The target is the sulfur carrier subunit of molybdopterin synthase from Gammaproteobacteria, a small protein that delivers sulfur during molybdenum cofactor biosynthesis. The site is a helical face with its flanking loops, addressed here by an antibody Fv with a heavy chain (HC) and a light chain (LC).

Target sequence: MTVKIVFFANLREALGVDSVDLQVSGSSSVSTLISQLAKRYSSEWLELLTAENIRIAVNHEMINEDAVVVDGDEVAFFPPVTGG

Starting Fv: VH: EVQLVESGGGLVQPGGSLRLSCAASGFTISDYYMHWVRQAPGKGLEWVASIRTSDGTTYYADSVKGRFTISADTSKNTAYLQMNSLRAEDTAVYYCARSDGIADDYWGQGTLVTVSS VL: DIQMTQSPSSLSASVGDRVTITCRASQRLSVRNFLAWYQQKPGKAPKLLIYSASLLQSGVPSRFSGSRSGTDFTLTISSLQPEDFATYYCQQSDASGLLTFGQGTKVEIK

In silico complex, binder last:
Amino acid sequence: MTVKIVFFANLREALGVDSVDLQVSGSSSVSTLISQLAKRYSSEWLELLTAENIRIAVNHEMINEDAVVVDGDEVAFFPPVTGG
Amino acid sequence: EVQLVESGGGLVQPGGSLRLSCAASGFTISDYYMHWVRQAPGKGLEWVASIRTSDGTTYYADSVKGRFTISADTSKNTAYLQMNSLRAEDTAVYYCARSDGIADDYWGQGTLVTVSS
Amino acid sequence: DIQMTQSPSSLSASVGDRVTITCRASQRLSVRNFLAWYQQKPGKAPKLLIYSASLLQSGVPSRFSGSRSGTDFTLTISSLQPEDFATYYCQQSDASGLLTFGQGTKVEIK
């Protein structure tokens, strides 16, 4: 059972991948997925995916708080909006 | 084998200073956050301070801001807590802990600080 | 600031009992907030049991589990063992540098 995680814009370059399939053992949360990714890959992943004002969508809907994630969901990470 | 060893605790008068050390072995502190957490006698755990050793960023509980300073010396693989202007309510066992940014997976055995006239 | 309120403050249980401890956050957590559970025995340092609300730390028995529902986070011991009599703490960590512990729950032999 898997969740697809996709990365956009300069996150793809910083992480070196466009997407990752992550196995889950039931319902989970976005913060739990971030923890699994950080432990699988590196602490740099934690820093990038928890950057202040990081933007996240679950199944194409932006979230403002930690959200429940289930098998087959897609989670997308967008870098923070840069100001001028 | 990961180990953390705190030292520098003792008896000190109010207004005094102490410097705690947390010597790490079995890992390199530069890859981790280092935390100080204290526990007053018979009480629960209270976070005190943190340092992200990769860039030196520090964080403090409101109760200790301006009085305590956390630091790290990566060449000695050691974290420190400089405690100034000590008060009776600072009396506690002080633990250091290692964190990957998610949770504190290894803790030292603690060092006792007693602030008393 | 996020506060974590544990309940109960203490409980008495027998070996083999299912034990449930709850930690409530004062507000909904973000993806940058991580919830952990620790066990502490008298005179010893805390030991990590659960991280990220539901993930079991390496070396921790599978009778320990964590879950969440809204702002409520739960630690469950499915069948209490003699070595599980201890004080348990939840901890919220913030990737921007703040940590908050619950006040603790003492699990005692009945």
């Amino acid at each position: 059972m898997t969740v697809k995680i996709v990365f956009f814009a300069n996150l793809r370059e910083a992480l070196g991948v466009d997407s990752v399939d992550l196995q889950v053992s039931g319902s989970s949360s976005v913060s739990t997925l971030i923890s699994q990714l950080a432990k699988r890959y590196s602490s740099e992943w934690l820093e990038l995916l928890t950057a202040e004002n990081i933007r996240i969508a679950v199944n194409h809907e932006m979230i403002n708080e930690d959200a429940v994630v289930v098998d087959g969901d897609e989670v997308a990470f967008f870098p923070p909006v840069t100001g001028g | 084998e990961v180990q953390l060893v705190e030292s520098g605790g003792g008896l000190v008068q109010p207004g005094g200073s102490l410097r705690l050390s947390c010597a790490a072995s079995g890992f390199t502190i530069s890859d981790y956050y280092m935390h100080w957490v204290r526990q007053a006698p018979g009480k629960g755990l209270e976070w005190v301070a943190s340092i992200r050793t990769s860039d030196g960023t520090t964080y403090y509980a409101d109760s200790v801001k301006g009085r305590f300073t956390i630091s790290a010396d990566t060449s000695k693989n050691t974290a420190y807590l400089q405690m100034n202007s000590l008060r009776a309510e600072d009396t506690a066992v002080y633990y250091c802990a290692r964190s990957d940014g998610i949770a504190d997976d290894y803790w030292g055995q603690g060092t006792l600080v007693t602030v008393s006239s | 600031d996020i506060q974590m309120t544990q309940s109960p403050s203490s409980l008495s249980a027998s070996v083999g009992d299912r034990v449930t401890i709850t930690c409530r956050a004062s507000q909904r957590l973000s993806v940058r907030n991580f919830l952990a559970w620790y066990q502490q025995k008298p005179g010893k340092a805390p030991k990590l049991l659960i991280y990220s609300a539901s993930l079991l730390q390496s070396g921790v028995p599978s009778r320990f589990s964590g879950s969440r529902s809204g702002t409520d986070f739960t630690l469950t011991i499915s069948s209490l063992q003699p070595e599980d009599f201890a004080t348990y703490y939840c901890q919220q960590s913030d990737a921007s540098g703040l940590l908050t512990f619950g006040q603790g729950t003492k699990v005692e032999i009945k």

Numbering is sequential along each chain, and residues without an HC or LC label belong to the target. All structures and binding outcomes are computed predictions, not experimental measurements.

In the starting model, the LC supplies most of the interface. LC V31 lies against V30, I34, I56 and D66, LC F34 covers S31 and L46, and LC R28 and LC R68 form salt bridges with E65 and D66, respectively. From CDR-H3, HC D100 pairs with K39 and HC I102 rests on S35 and L46.

The first mutant, LC L29N with LC R32T, is predicted to bind far worse than the starting Fv. Both original residues tie CDR-L1 to the target backbone through hydrogen bonds, LC L29 by its main chain to D66 and LC R32 to T50. The mutant cannot be placed reliably on the target, so loss of this anchoring is only a possible explanation.

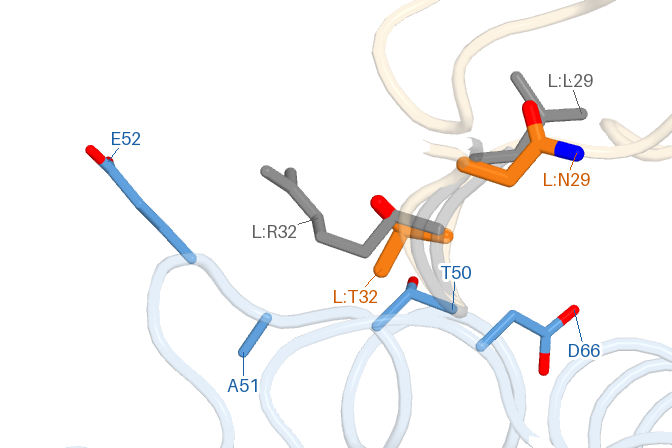
LC R32T and LC L29N are shown near T50, A51 and D66, with old side chains gray, new ones orange and target residues blue. The close-ups each come from a single predicted structure, whose polar contacts are dashed; the text follows the consensus of the predictions, so the two can differ.

For HC Y33R with LC S54I, the predicted effect is positive, and this mutant becomes the working design. In CDR-H1, a tyrosine without a stable partner gives way to an arginine that forms a salt bridge with E47. In CDR-L2, the serine only grazed T32, whereas isoleucine fits against S27, S28 and T32. Either gain may outweigh the lost hydrogen bond from the LC S52 backbone to T32.

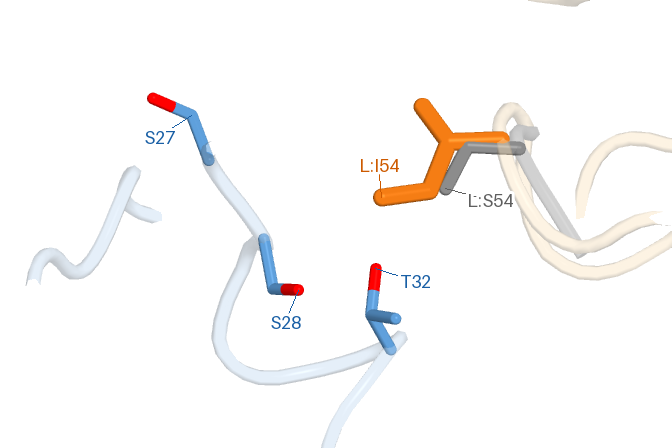
LC S54I is shown beside S27, S28 and T32.

Adding HC D55R and HC I102Y leaves predicted binding about the same, and neither is retained. The CDR-H2 arginine only brushes E47, while the tyrosine keeps the isoleucine's contact with S35 but not L46. LC S52 regains its hold on T32, perhaps offsetting the lost salt bridge between HC D100 and K39.

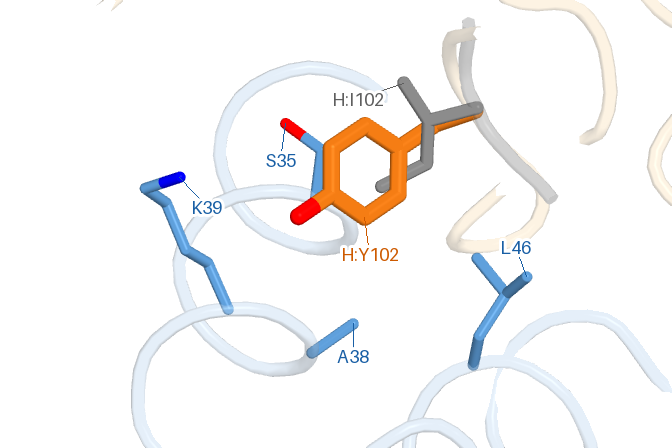
HC I102Y is shown with S35, A38, K39 and L46.

The LC Y51E and LC S52K mutant is a far poorer predicted binder. In the working design, the framework tyrosine lies against K39 and the serine hydrogen-bonds to S35. No dependable model of the new complex emerges, but charged side chains may be hard to bury at these close contacts.

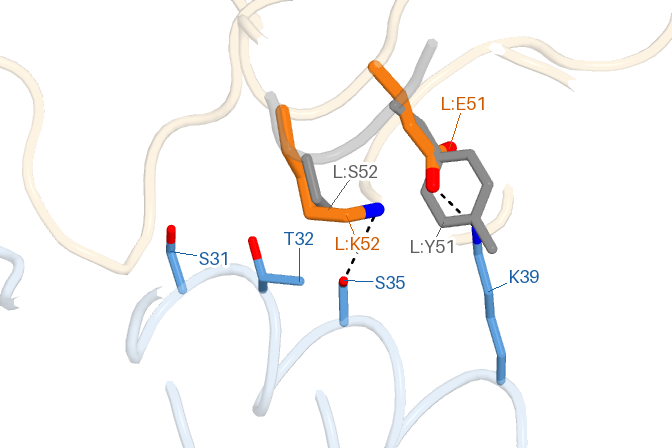
LC S52K and LC Y51E appear with S31, T32, S35 and K39.

Combining HC D55R, HC I102Y and LC Q57E has an essentially neutral predicted effect, so the working design stands. Previously unengaged positions now form salt bridges, HC R55 with E47 and LC E57 with K39, and the tyrosine covers S35, A38 and L46. However, HC D100 loses K39 and LC V31 loses I34, suggesting that contacts are largely exchanged rather than added.

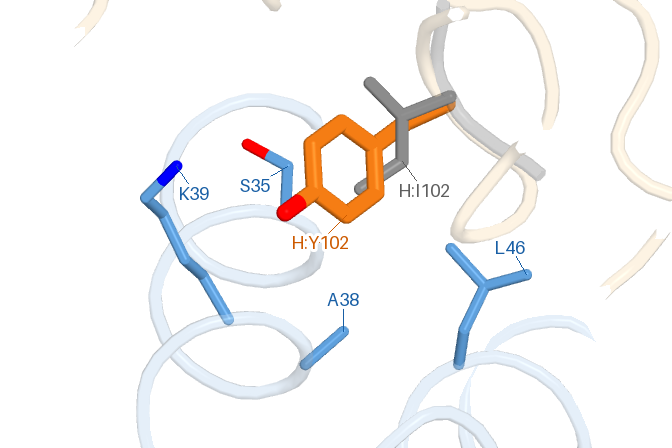
HC I102Y is drawn among S35, A38, K39 and L46.

The predicted effect of HC R33I with HC D100Y is negative. The salt bridges to E47 and K39 both disappear, the isoleucine finds no lasting partner, and the tyrosine settles on S43. That packing seems a poor substitute for complementary charge.

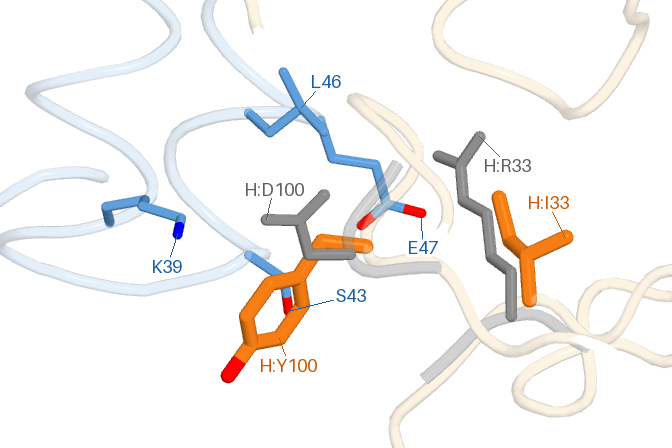
HC D100Y and HC R33I are shown with K39, S43, L46 and E47.

With LC N33Y and LC L55R, the Fv is predicted to bind worse. LC position 33 remains at the margin of S31, while the arginine keeps the leucine's contact with T32 and trades packing against Q36 for a hydrogen bond. LC R32 also loses its bond to the T50 backbone, which may cost more than the packing gained elsewhere returns.

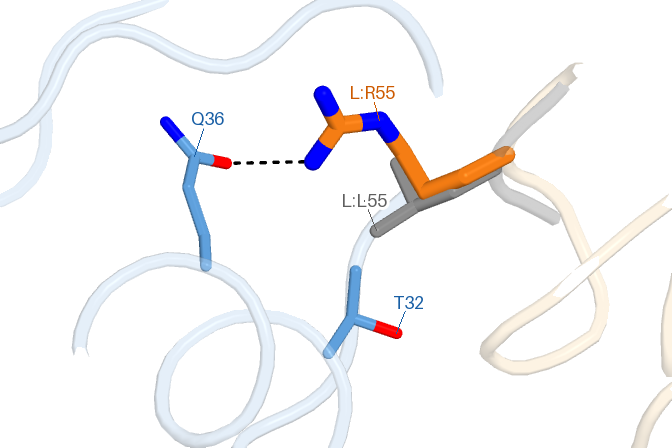
LC L55R is shown next to T32 and Q36.

LC L29R with LC R32Q yields a poorer predicted binder. The main-chain bond to D66 survives, and the glutamine preserves the arginine's contacts with T50 while adding a hydrogen bond to the A51 backbone. These contacts do not explain the decline.

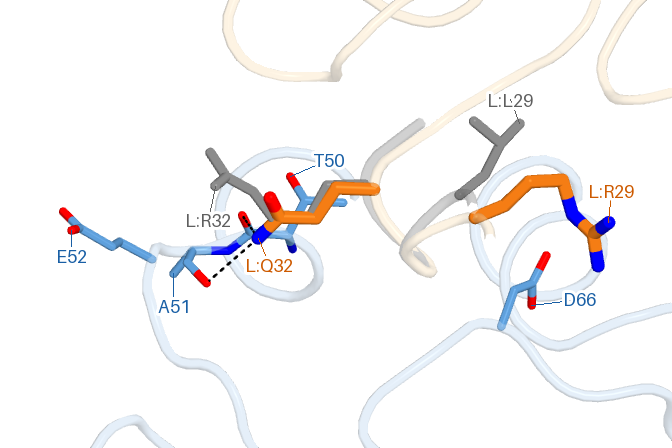
LC R32Q and LC L29R appear with T50, A51, E52 and D66.

Pairing HC D100N with LC R32K has a negative predicted effect. The neutral asparagine cannot maintain the salt bridge to K39, and the lysine, although still against T50, bonds to the backbone of A51 instead. Both mutations are conservative, yet each removes a specific interaction, and either could be responsible.

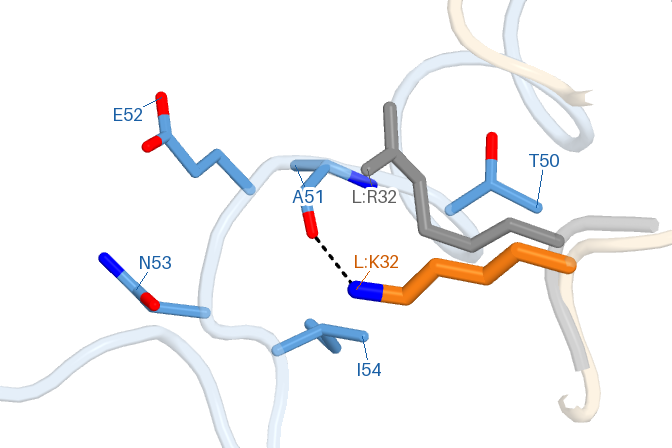
LC R32K is shown along the target segment from T50 to I54.

The mutant carrying HC D100T and LC F34G is predicted to bind far worse, and its placement on the target is uncertain. Threonine lacks the charge that paired with K39, and glycine removes the ring that covered S31 and L46, plausibly leaving a hydrophobic gap.

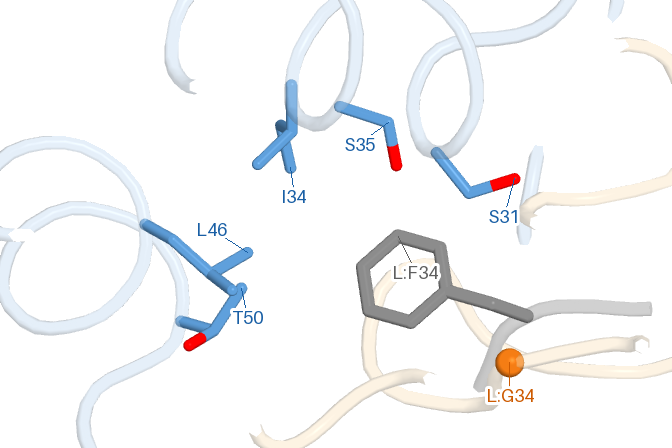
LC F34G is drawn with S31, I34, S35, L46 and T50.

HC I102Y, LC S52G and LC Q57E together give a better predicted binder, which becomes the working design. The tyrosine extends the packing at S35 and L46 to A38 and K39, and LC E57 replaces HC D100 as the charge partner of K39. The glycine gives up the serine's hydrogen bond to S35 and bonds through its backbone to T32, while HC D31 and HC D100 engage S43. The earlier triple mutant differs only in having HC D55R and lacking LC S52G, so glycine may help CDR-L2 settle, although its effect is not isolated.

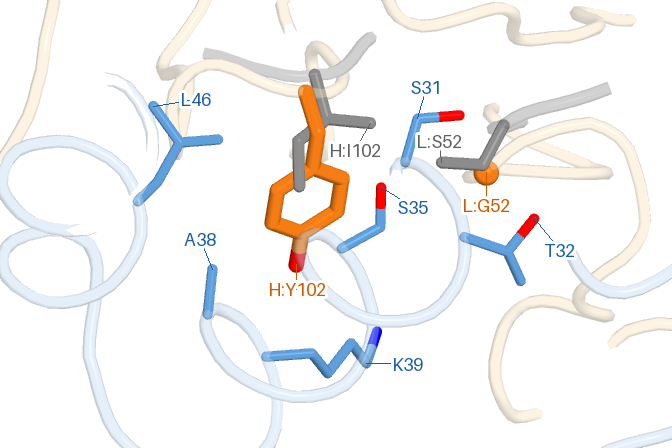
HC I102Y and LC S52G are shown with T32, S35, A38, K39 and L46.

HC R52K with LC Y51W makes little difference to predicted binding and is not carried forward. Lysine preserves the arginine's salt bridge with E47, and tryptophan keeps the tyrosine's contacts with S35 and K39 while reaching Q36. Retaining a positive charge and an aromatic ring appears sufficient here.

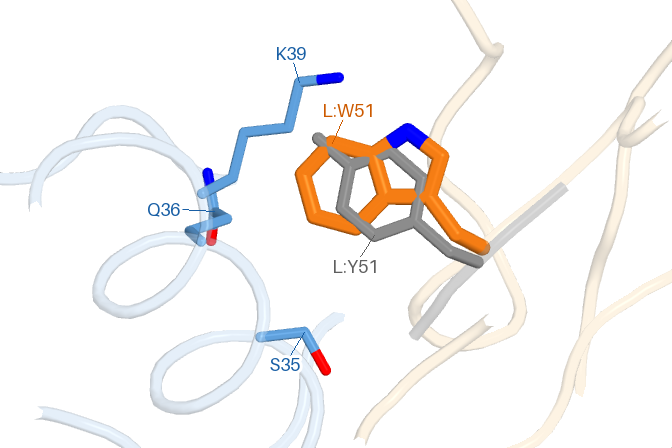
LC Y51W appears beside S35, Q36 and K39.

For HC G101W with LC R32A, the predicted effect is strongly negative. Where glycine scarcely reached L46, tryptophan presses on L46 and E47, and both HC R33 and HC R52 lose their salt bridges to E47. The bulky ring probably disrupts that pairing, but the alanine also forfeits the hydrogen bond to the T50 backbone and may share the responsibility.

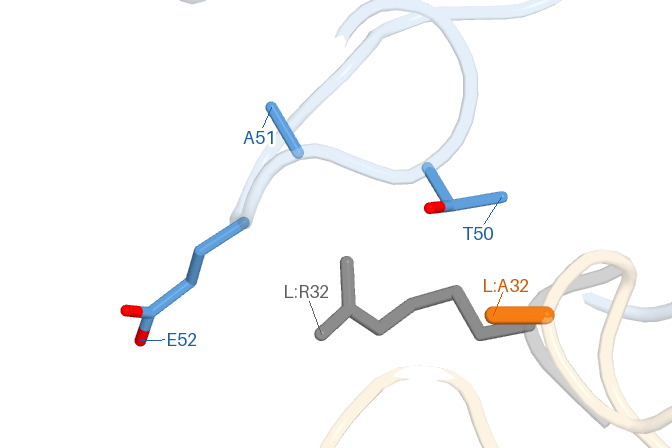
LC R32A is shown with T50, A51 and E52.

The HC D55R and HC D100S mutant is predicted to bind better and is adopted as the working design. Serine rests on S43 as the aspartate did, and the arginine only skims E44, so direct contacts explain little. With K39 already paired to LC E57, removing acidic side chains and adding a basic one may suit the negative surface around E44 and E47.

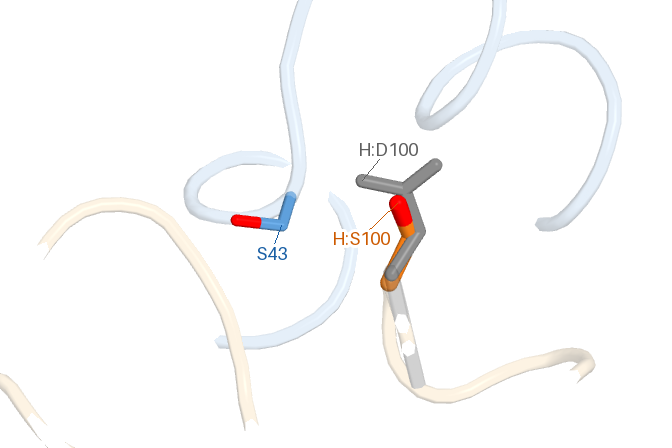
HC D100S is shown next to S43.

The reversions HC S100D and HC Y102I produce a poorer predicted binder. Aspartate recovers its salt bridge with K39, but isoleucine lacks the tyrosine's packing against that lysine, and LC F34 loses contact with T50. This suggests that the serine and tyrosine combination is worth more than another acidic partner for K39.

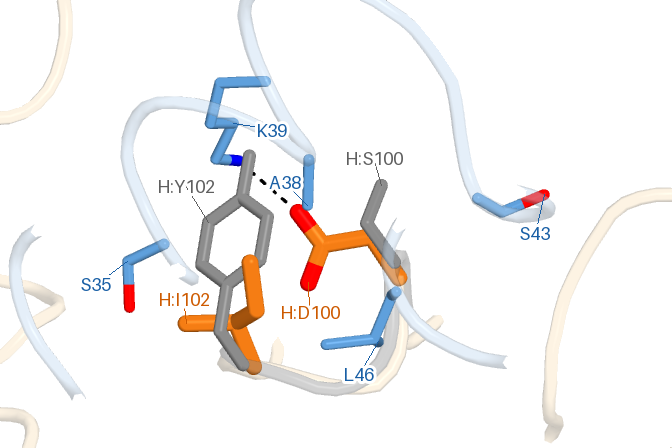
HC Y102I and HC S100D appear with S35, A38, K39, S43 and L46.

Introducing LC G52Y and LC S58K has a large negative predicted effect. The lysine loses the serine's marginal contact with K39. The tyrosine abandons the backbone bond to T32 and spreads over S31, I34, S35, L46 and T50, a surface already served by LC F34 and HC Y102. The Fv shifts, probably to accommodate the ring, separating HC R33 from E47, HC D31 from S43 and HC Y102 from S35.

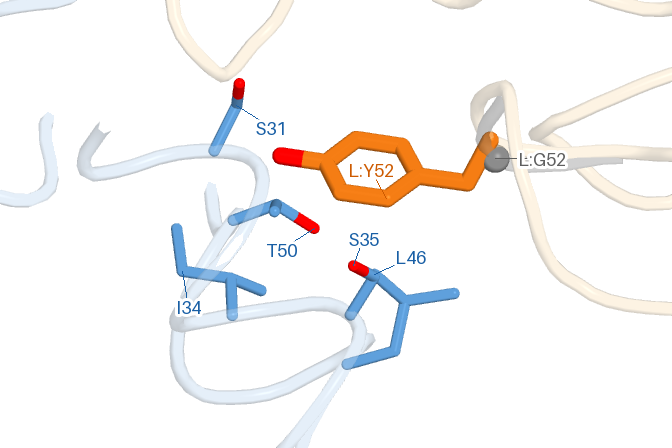
LC G52Y is shown with S31, I34, S35, L46 and T50, with the old binder superimposed on the new pose.

The best design overall carries HC Y33R, D55R, D100S and I102Y, together with LC S52G, S54I and Q57E. It is predicted to bind far better than the starting Fv, and its interface is modelled with confidence.

Final Fv: VH: EVQLVESGGGLVQPGGSLRLSCAASGFTISDYRMHWVRQAPGKGLEWVASIRTSRGTTYYADSVKGRFTISADTSKNTAYLQMNSLRAEDTAVYYCARSSGYADDYWGQGTLVTVSS VL: DIQMTQSPSSLSASVGDRVTITCRASQRLSVRNFLAWYQQKPGKAPKLLIYGAILLESGVPSRFSGSRSGTDFTLTISSLQPEDFATYYCQQSDASGLLTFGQGTKVEIK

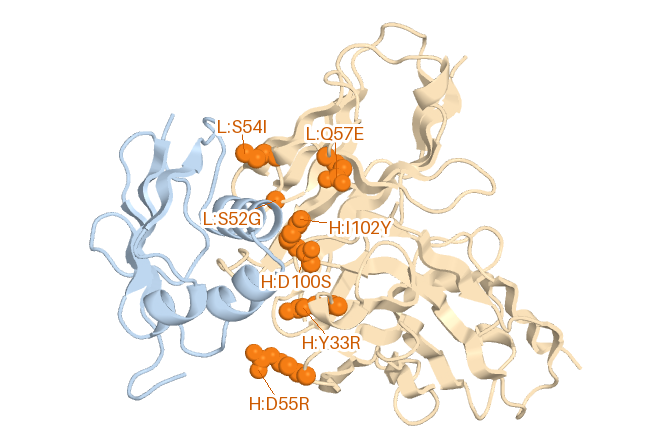
The final complex is shown with the target pale blue, the binder pale orange and the side chains that differ from the start as orange spheres.

Because the mutations come in groups, preferences at single positions remain inferences. The predictions favor a binder that matches the target's charges: basic residues at HC 33 and HC 52 for E47, an acidic partner for K39, here LC E57, and the retained LC R28 and LC R68 for E65 and D66. Once K39 is paired from the LC, they favor serine at HC 100 together with arginine at HC 55. Across the helical face they favor aromatic rings at HC 102, LC 34 and LC 51, flanked by aliphatic side chains at LC 31, LC 54 and LC 55, with glycine at LC 52 and arginine at LC 32 to reach the T50 backbone. They disfavor bulk at LC 52 or HC 101, loss of the LC rings, and replacement of LC R32, and they argue against new packing that comes at the expense of the salt bridges to E47.